Editing a nanobody against acyl carrier protein

Target, acyl carrier protein: MNDSNLLAEITSIVRQAGRIPNQLVVTAESRMVEDLNIDSLDLVNVVLKVQDHFDVVIDDEDMPNLRRVSDLAAFVAERRGSAAA

Starting nanobody (both chains numbered sequentially): QVQLQESGGGLVQPGGSLRLSCAASGLPLTKFNVGWFRQAPGKEREFVAMIRGLSGKTDYADSVKGRFTISRDNGKNTVYLQMDSLKPEDTAVYYCAAVLALFFKNPDESSFDSWGQGTQVTVSS

Co-folded model of the target and the binder:
Amino acid sequence: MNDSNLLAEITSIVRQAGRIPNQLVVTAESRMVEDLNIDSLDLVNVVLKVQDHFDVVIDDEDMPNLRRVSDLAAFVAERRGSAAA
Amino acid sequence: QVQLQESGGGLVQPGGSLRLSCAASGLPLTKFNVGWFRQAPGKEREFVAMIRGLSGKTDYADSVKGRFTISRDNGKNTVYLQMDSLKPEDTAVYYCAAVLALFFKNPDESSFDSWGQGTQVTVSS
């Protein structure tokens, strides 16, 4: 994780677009499907919101590597690059 | 499951053009990978073209490259197949199909779980 603000923004998107219950704790290590119970449609919504917010492209081939909240944050950081972040 | 409705089929002479539409209800097509398949009498259903919901990337069967163009109008929640330079071998029932964007693997019919009822395209002199 290259930016603590990035992780916080990703976590907020995951909570809102993933419709996470208020009582459920979300951490960088949380698995979006297994731990947060995000269903398939909500996961698409999370990915769409991340794309729009950070102006990045996420495709079906990327998804096997995007299991945890921190994986999303790392993906975005890599696509933005340190010079563009 | 999203509901899909094809339209725009018909009879056209060789060299002609048609535009097929696939209108979706219930959910935005930006959340789906959407494809066109076709089935001629006595043949297996074959892939024609696809547009990815997240990236907008397009893929085409070799037999239609340069002649067919898939596109999407998000405001109308509709995917189009523009078919130019039509040939008799393009005669088939054309089906629209969809799968949630993150769950696509291959552009074959087993990868798609929502299907329209089909629209007939006939290319004949």

All structures and binding outcomes here were computed, and none was measured.

1. The first trial was L54I+L102F. Binder L54, in CDR2, lay against target V47 and L48 and made a backbone hydrogen bond to target Q51. Binder L102, in CDR3, touched target L43, V44 and M63. Modeling suggested a large loss of affinity, so the starting design remained the incumbent. No reliable pose emerged. The larger ring at 102 may have crowded the interface, but neither edit was isolated.

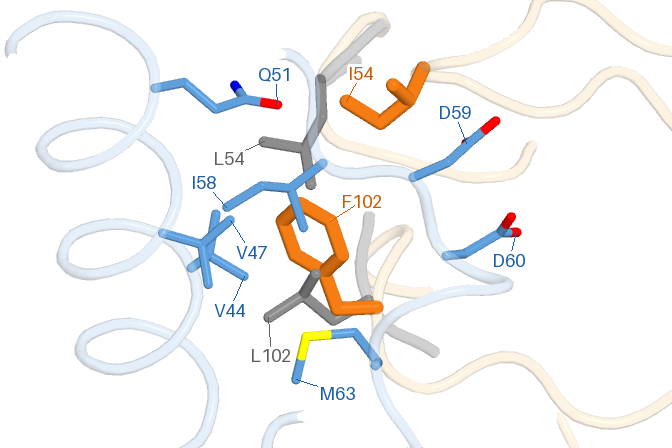
L54I+L102F near target V44, V47, Q51 and M63, with old side chains gray, new ones orange and target residues blue. The close-ups each come from a single predicted structure, whose polar contacts are dashed; the discussion ignores those that don't recur across predictions.

2. S55T+F104Q changed binder S55, which touched and hydrogen-bonded to target D59, and binder F104, which grazed target D60. The target was predicted to find this variant a much looser partner. It could not be placed with confidence, so contacts offered no explanation.

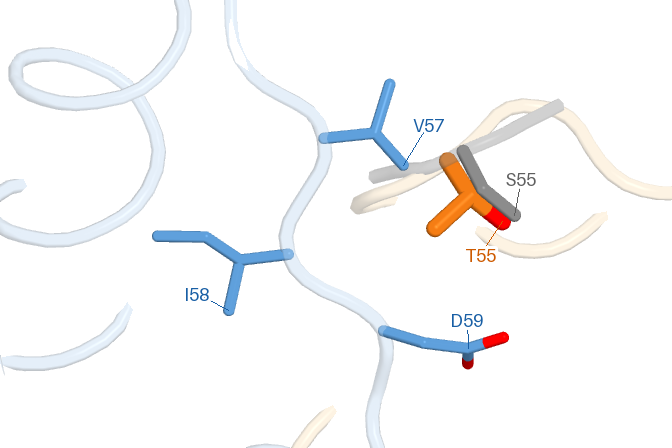
S55T beside target V57, I58 and D59.

3. K31Y+K57R replaced two binder lysines. K31, in CDR1, touched target V44 and L48 and hydrogen-bonded to target N45, while K57, in CDR2, scarcely reached target D59. Binding was predicted to be better, and the variant became the incumbent. Y31 kept the hydrogen bond and extended its packing to target L41 and N45, and R57 formed salt bridges with target D59 and E61. Either could have helped: an aromatic ring suits a hydrophobic helix face, and arginine's broad charged group can span neighboring carboxylates.

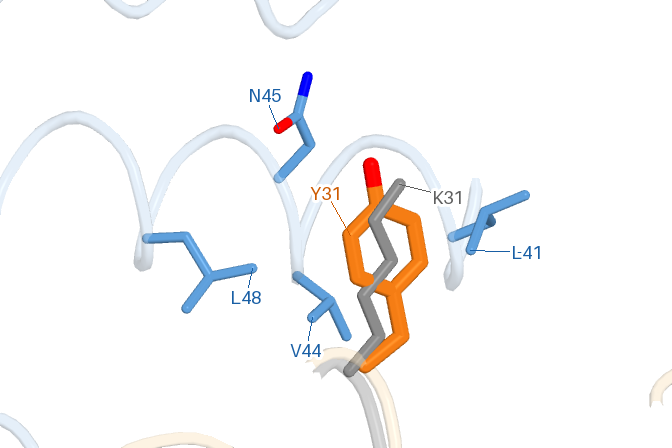
K31Y against target L41, V44, N45 and L48.

4. T30N+F103L altered binder T30, which brushed target L48, and binder F103, which rested on target S40. Modeling suggested a gain in affinity, and both edits joined the incumbent. N30 now packed against target L48, while L103 kept only faint contact with target S40. Closer packing at 30 or less bulk beside a small polar residue might have been responsible.

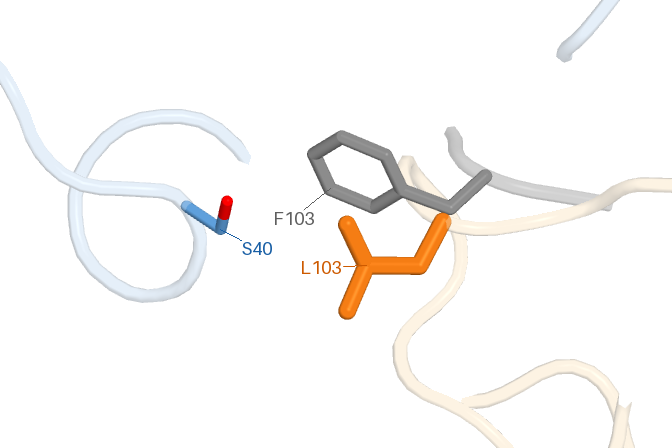
F103L next to target S40.

5. L54D+F104S changed the binder leucine on target V47 and L48 and the phenylalanine skimming target D60. The predicted result was a far looser partner than the incumbent, with no dependable pose. Burying a carboxylate against hydrophobic side chains is costly, which made D54 a plausible cause, although S104 could have contributed.

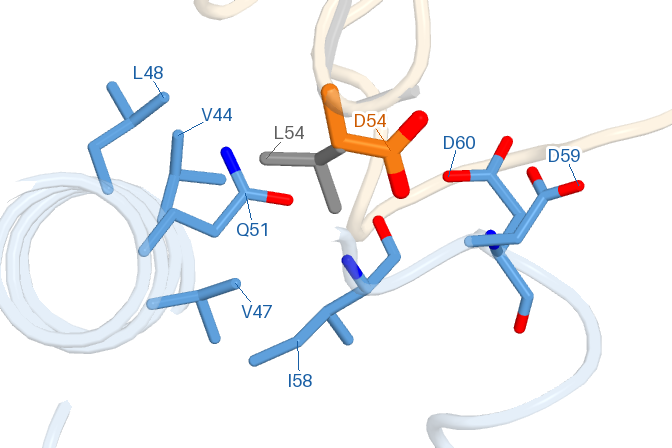
L54D laid onto the earlier design's pose, near target V47, L48 and Q51.

6. N33L+R57G replaced binder N33, hydrogen-bonded to target D60, and binder R57, paired with target D59 and E61. Binding was expected to be much poorer. L33 hardly reached target D60, G57 had no lasting contact, and binder R52 lost its salt bridge to target E61. The acidic patch probably needed the hydrogen bond donors and positive charge that these edits together removed.

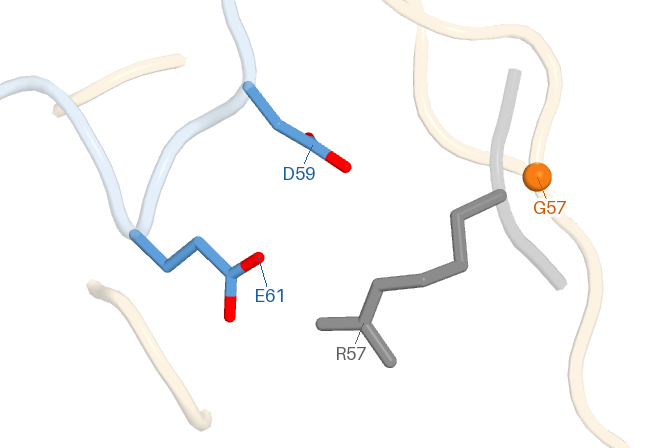
R57G opposite target D59 and E61.

7. N30S+L102F edited binder N30, on target L48, and binder L102, on target L43, V44 and M63. Modeling indicated that the binder lost affinity. S30 only grazed target L48, whereas F102 kept the leucine's neighbors. Reduced packing at 30 or an awkward fit for the ring could have explained the decline.

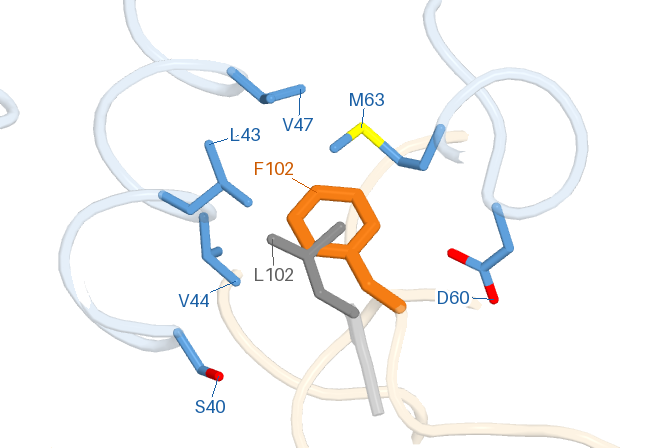
L102F among target L43, V44, D60 and M63.

8. L100F+F104W enlarged two CDR3 residues: L100, which in the incumbent covered target S40, L41 and V44, and F104, at the edge of target D60. The target was predicted to find this a much looser partner. F100 retained only target L41, and W104 made no consistent contact. A rigid ring at 100 may have followed the helix surface less well than leucine.

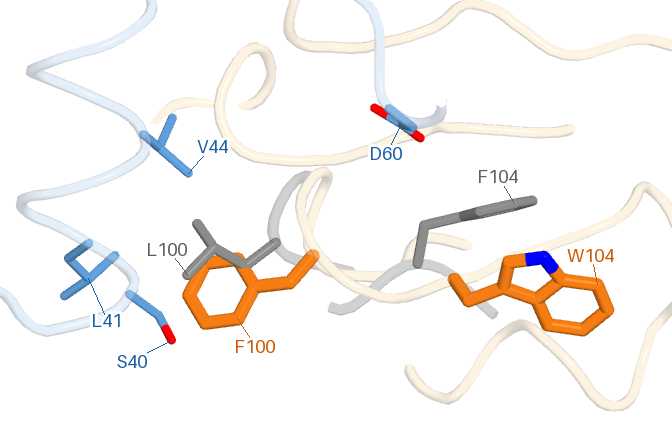
L100F+F104W with target S40, L41, V44 and D60.

9. Y31R+R52S changed binder Y31, which lay over target L41, V44 and L48 and hydrogen-bonded to N45, and binder R52, then salt-bridged to target D60 and E61. Predicted binding was far poorer, and the pose was uncertain. Adding charge over a hydrophobic surface and removing it beside an acidic one were both plausible costs.

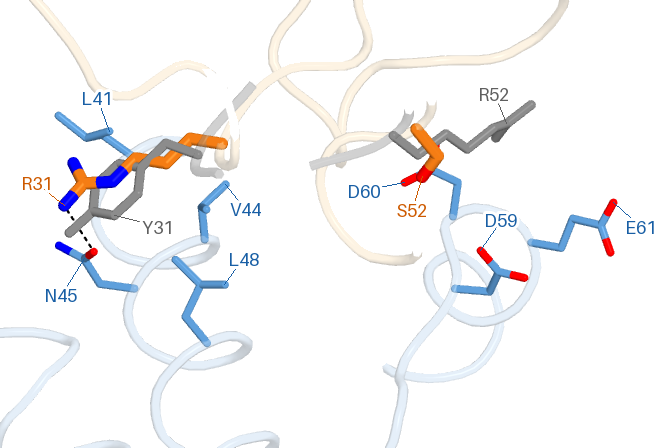
Y31R+R52S near target L41, V44, N45, L48, D60 and E61.

10. L54V+S55R altered adjacent binder residues, L54 on target V47 and L48 and S55 hydrogen-bonded to target D59. Modeling suggested a steep fall in affinity and gave no trustworthy pose. Valine may have been too short, or arginine too large for the serine's place despite its complementary charge.

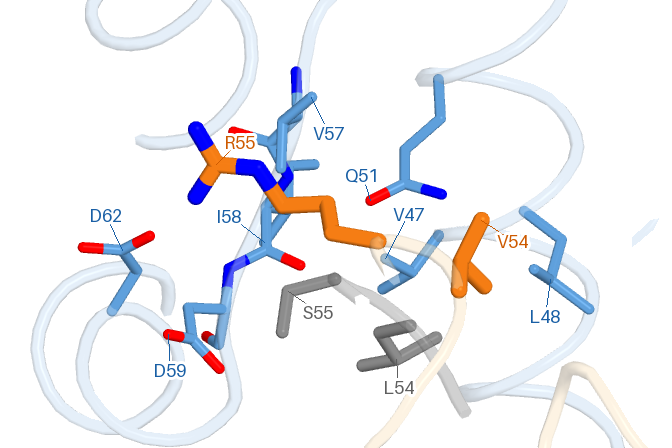
L54V+S55R laid onto the earlier design's pose, near target V47, L48, Q51 and D59.

11. R57Q+A101P replaced binder R57, which bridged target D59 and E61, and binder A101, which lightly touched target V44 and D60. The variant was computed to be a looser partner. Q57 had no stable contact. P101 settled on target V44, which binder L100 and L102 both left, while binder L54 gained target M63 and binder L102 gained target S40. The rearranged packing apparently did not make up for the missing salt bridges.

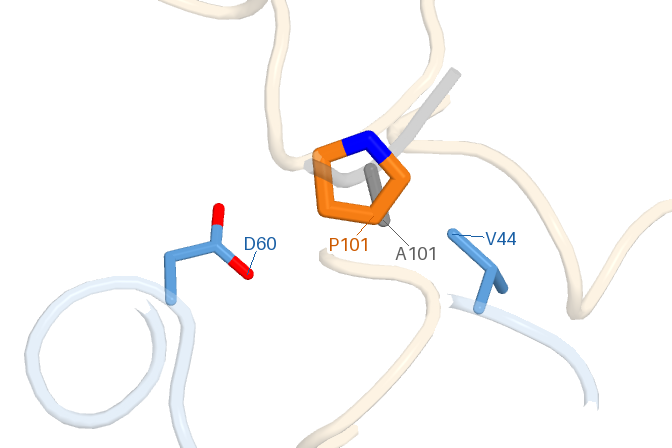
A101P beside target V44 and D60.

12. R52E+L54P changed the binder arginine paired with target D60 and E61, and the leucine that met target V47, L48 and Q51. Binding was expected to be far poorer, and no convincing pose was found. Glutamate probably faced repulsion from the acidic patch, and proline might have distorted the backbone that hydrogen-bonded to target Q51.

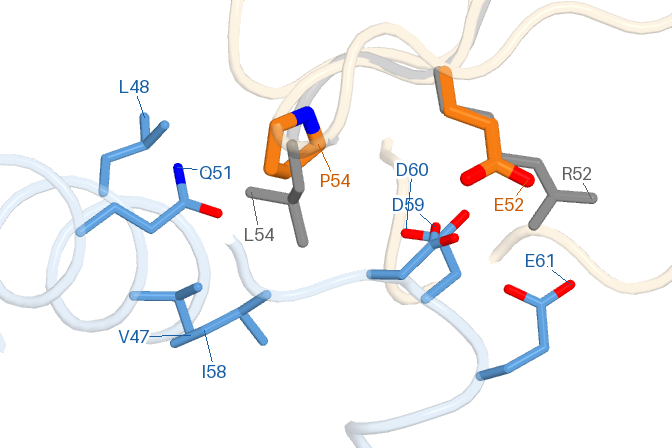
R52E+L54P laid onto the earlier design's pose, near target V47, L48, Q51, D60 and E61.

13. L29I+L102G edited binder L29, which had no persistent target contact, and binder L102, on target L43, V44 and M63. Modeling suggested that the binder gained affinity, and this variant became the incumbent. G102 gave up side-chain packing but made a backbone hydrogen bond to target D60. Binder L54 also reached target M63, and binder A101 packed against target V44. Removing bulk may have let the loops settle closer, though an indirect effect of I29 could not be excluded.

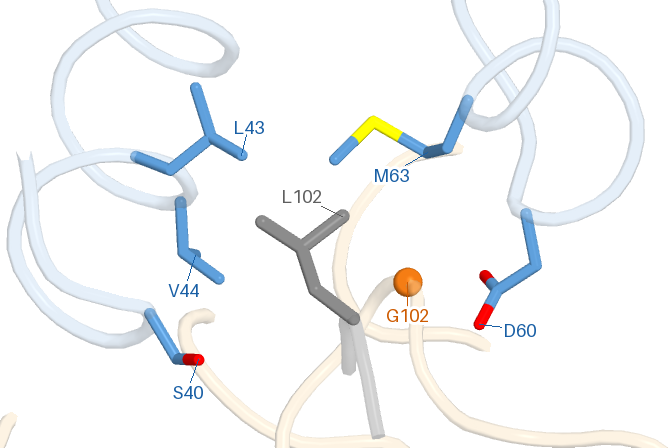
L102G near target L43, V44, D60 and M63.

14. N30T+A101I changed binder N30, by now only brushing target L48, and binder A101, on target V44. The target was predicted to find the variant a much looser partner. Both positions kept those contacts, but binder Y31 stopped packing against target N45, as did binder S55 against target D59. The bulkier isoleucine may have wedged the surfaces apart.

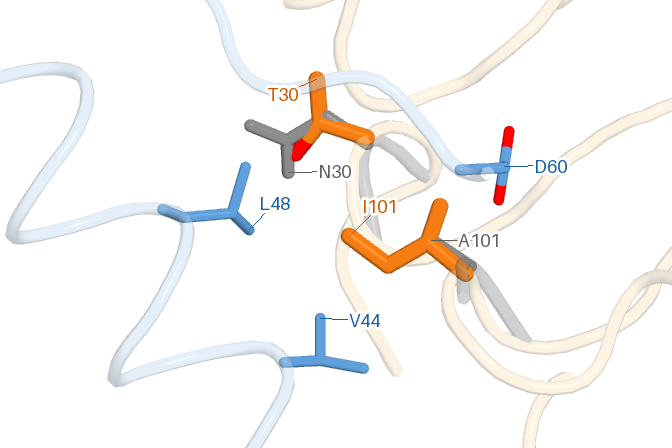
N30T+A101I with target V44, L48 and D60.

15. R52Y+L100Y replaced binder R52, now paired with target D59 and E61, and binder L100, on target S40, L41 and V44. Predicted binding was much poorer. Y52 leaned on target D60 without salt bridges. Binder Y100 and A101 both lacked packing with target V44, and binder Y31 lost its packing with target N45. Lost charge pairing and a poorly fitting ring probably both mattered.

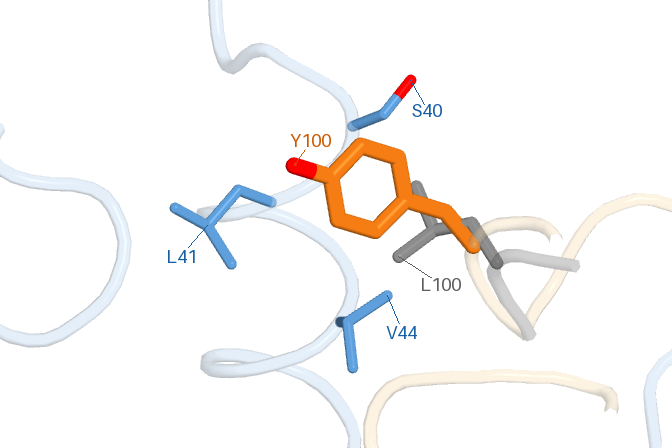
L100Y against target S40, L41 and V44.

16. Y31S+G102W altered binder Y31, spread over target L41, V44, N45 and L48, and binder G102, whose backbone bonded to target D60. Modeling suggested a large loss of affinity and left the pose unresolved. Serine presumably covered little of the helix, while tryptophan may have blocked the close approach of CDR3.

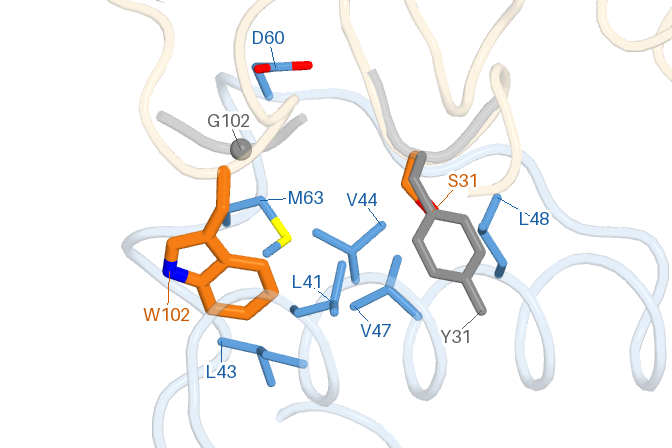
Y31S+G102W laid onto the earlier design's pose, near target L41, V44, L48, D60 and M63.

17. L54I+S55L changed binder L54, on target V47, L48 and M63, and binder S55, hydrogen-bonded to target D59. A far looser partner was predicted, without a reliable pose. Leucine's side chain cannot donate a hydrogen bond, so L55 may have left the target carboxylate poorly satisfied.

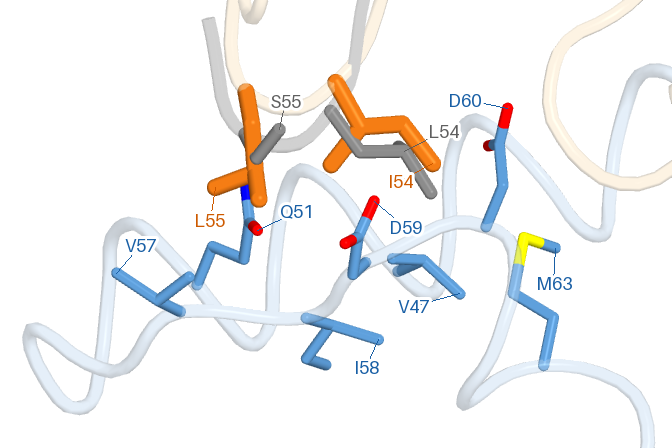
L54I+S55L near target V47, Q51, D59 and M63.

18. Y31F+L54I edited binder Y31, which covered the target helix and hydrogen-bonded to its N45, and binder L54, on target V47, L48 and M63. Binding was predicted to be comparable, and the incumbent stayed. F31 kept the packing without the hydrogen bond. I54 touched target V44, V47, L48 and I58 and retained the backbone bond to Q51, while binder R52 added packing on target D59. Unless the edits offset each other, the ring at 31 mattered more than its hydroxyl. The result also cast suspicion on the edits that accompanied L54I in trials 1 and 17.

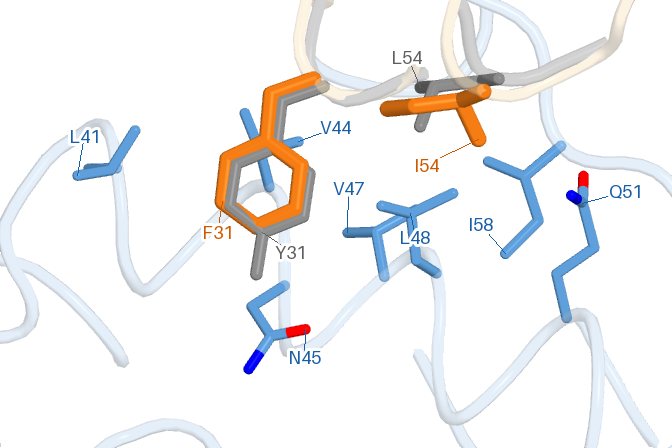
Y31F+L54I with target L41, V44, N45, V47, L48, Q51 and I58.

19. Y31L+R57K replaced the binder tyrosine on target L41, V44, N45 and L48 and the arginine bridging target D59 and E61. Modeling suggested that affinity fell. L31 reached only target L41 and V44, and K57 paired only with target D59. Hydrophobicity and charge alone seemed insufficient without the reach of the larger side chains.

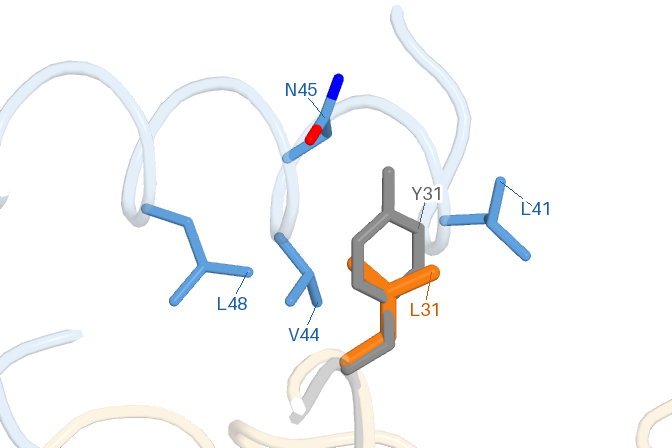
Y31L against target L41, V44, N45 and L48.

The best design was the incumbent from trial 13, carrying L29I+T30N+K31Y+K57R+L102G+F103L. It was predicted to bind far better than the starting nanobody, with a confidently modeled interface.

Final sequence: QVQLQESGGGLVQPGGSLRLSCAASGLPINYFNVGWFRQAPGKEREFVAMIRGLSGRTDYADSVKGRFTISRDNGKNTVYLQMDSLKPEDTAVYYCAAVLAGLFKNPDESSFDSWGQGTQVTVSS

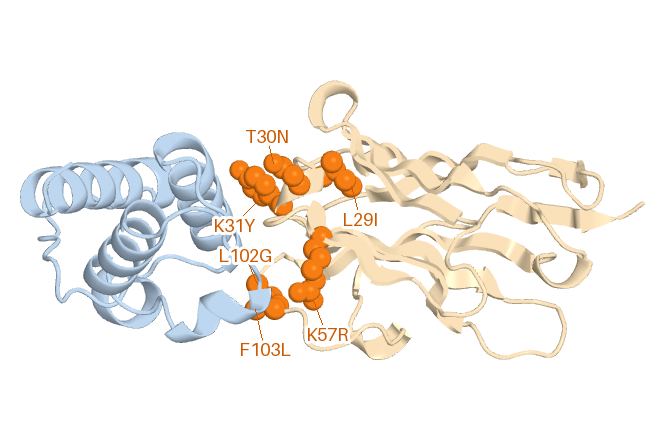
The whole final complex, with the target pale blue, the binder pale orange and side chains that differ from the start as orange spheres.

The predictions favored a binder that matched two neighboring target surfaces. Over the hydrophobic helix face of target L41, V44, V47 and L48, they favored an aromatic ring at binder position 31 and leucines at 54 and 100, with isoleucine tolerated at 54 alongside F31. At the acidic stretch of target D59, D60 and E61, they favored arginines at binder positions 52 and 57, supported by the small hydrogen-bonding side chains of N33 and S55. In CDR3 they favored compact A101 and G102, which apparently let the backbone reach target D60. Variants fared worse when they put charge at binder 31 or 54, removed either arginine, or added bulk at 55 or 100 through 102. Because every trial paired two edits, these preferences for single positions remained inferences.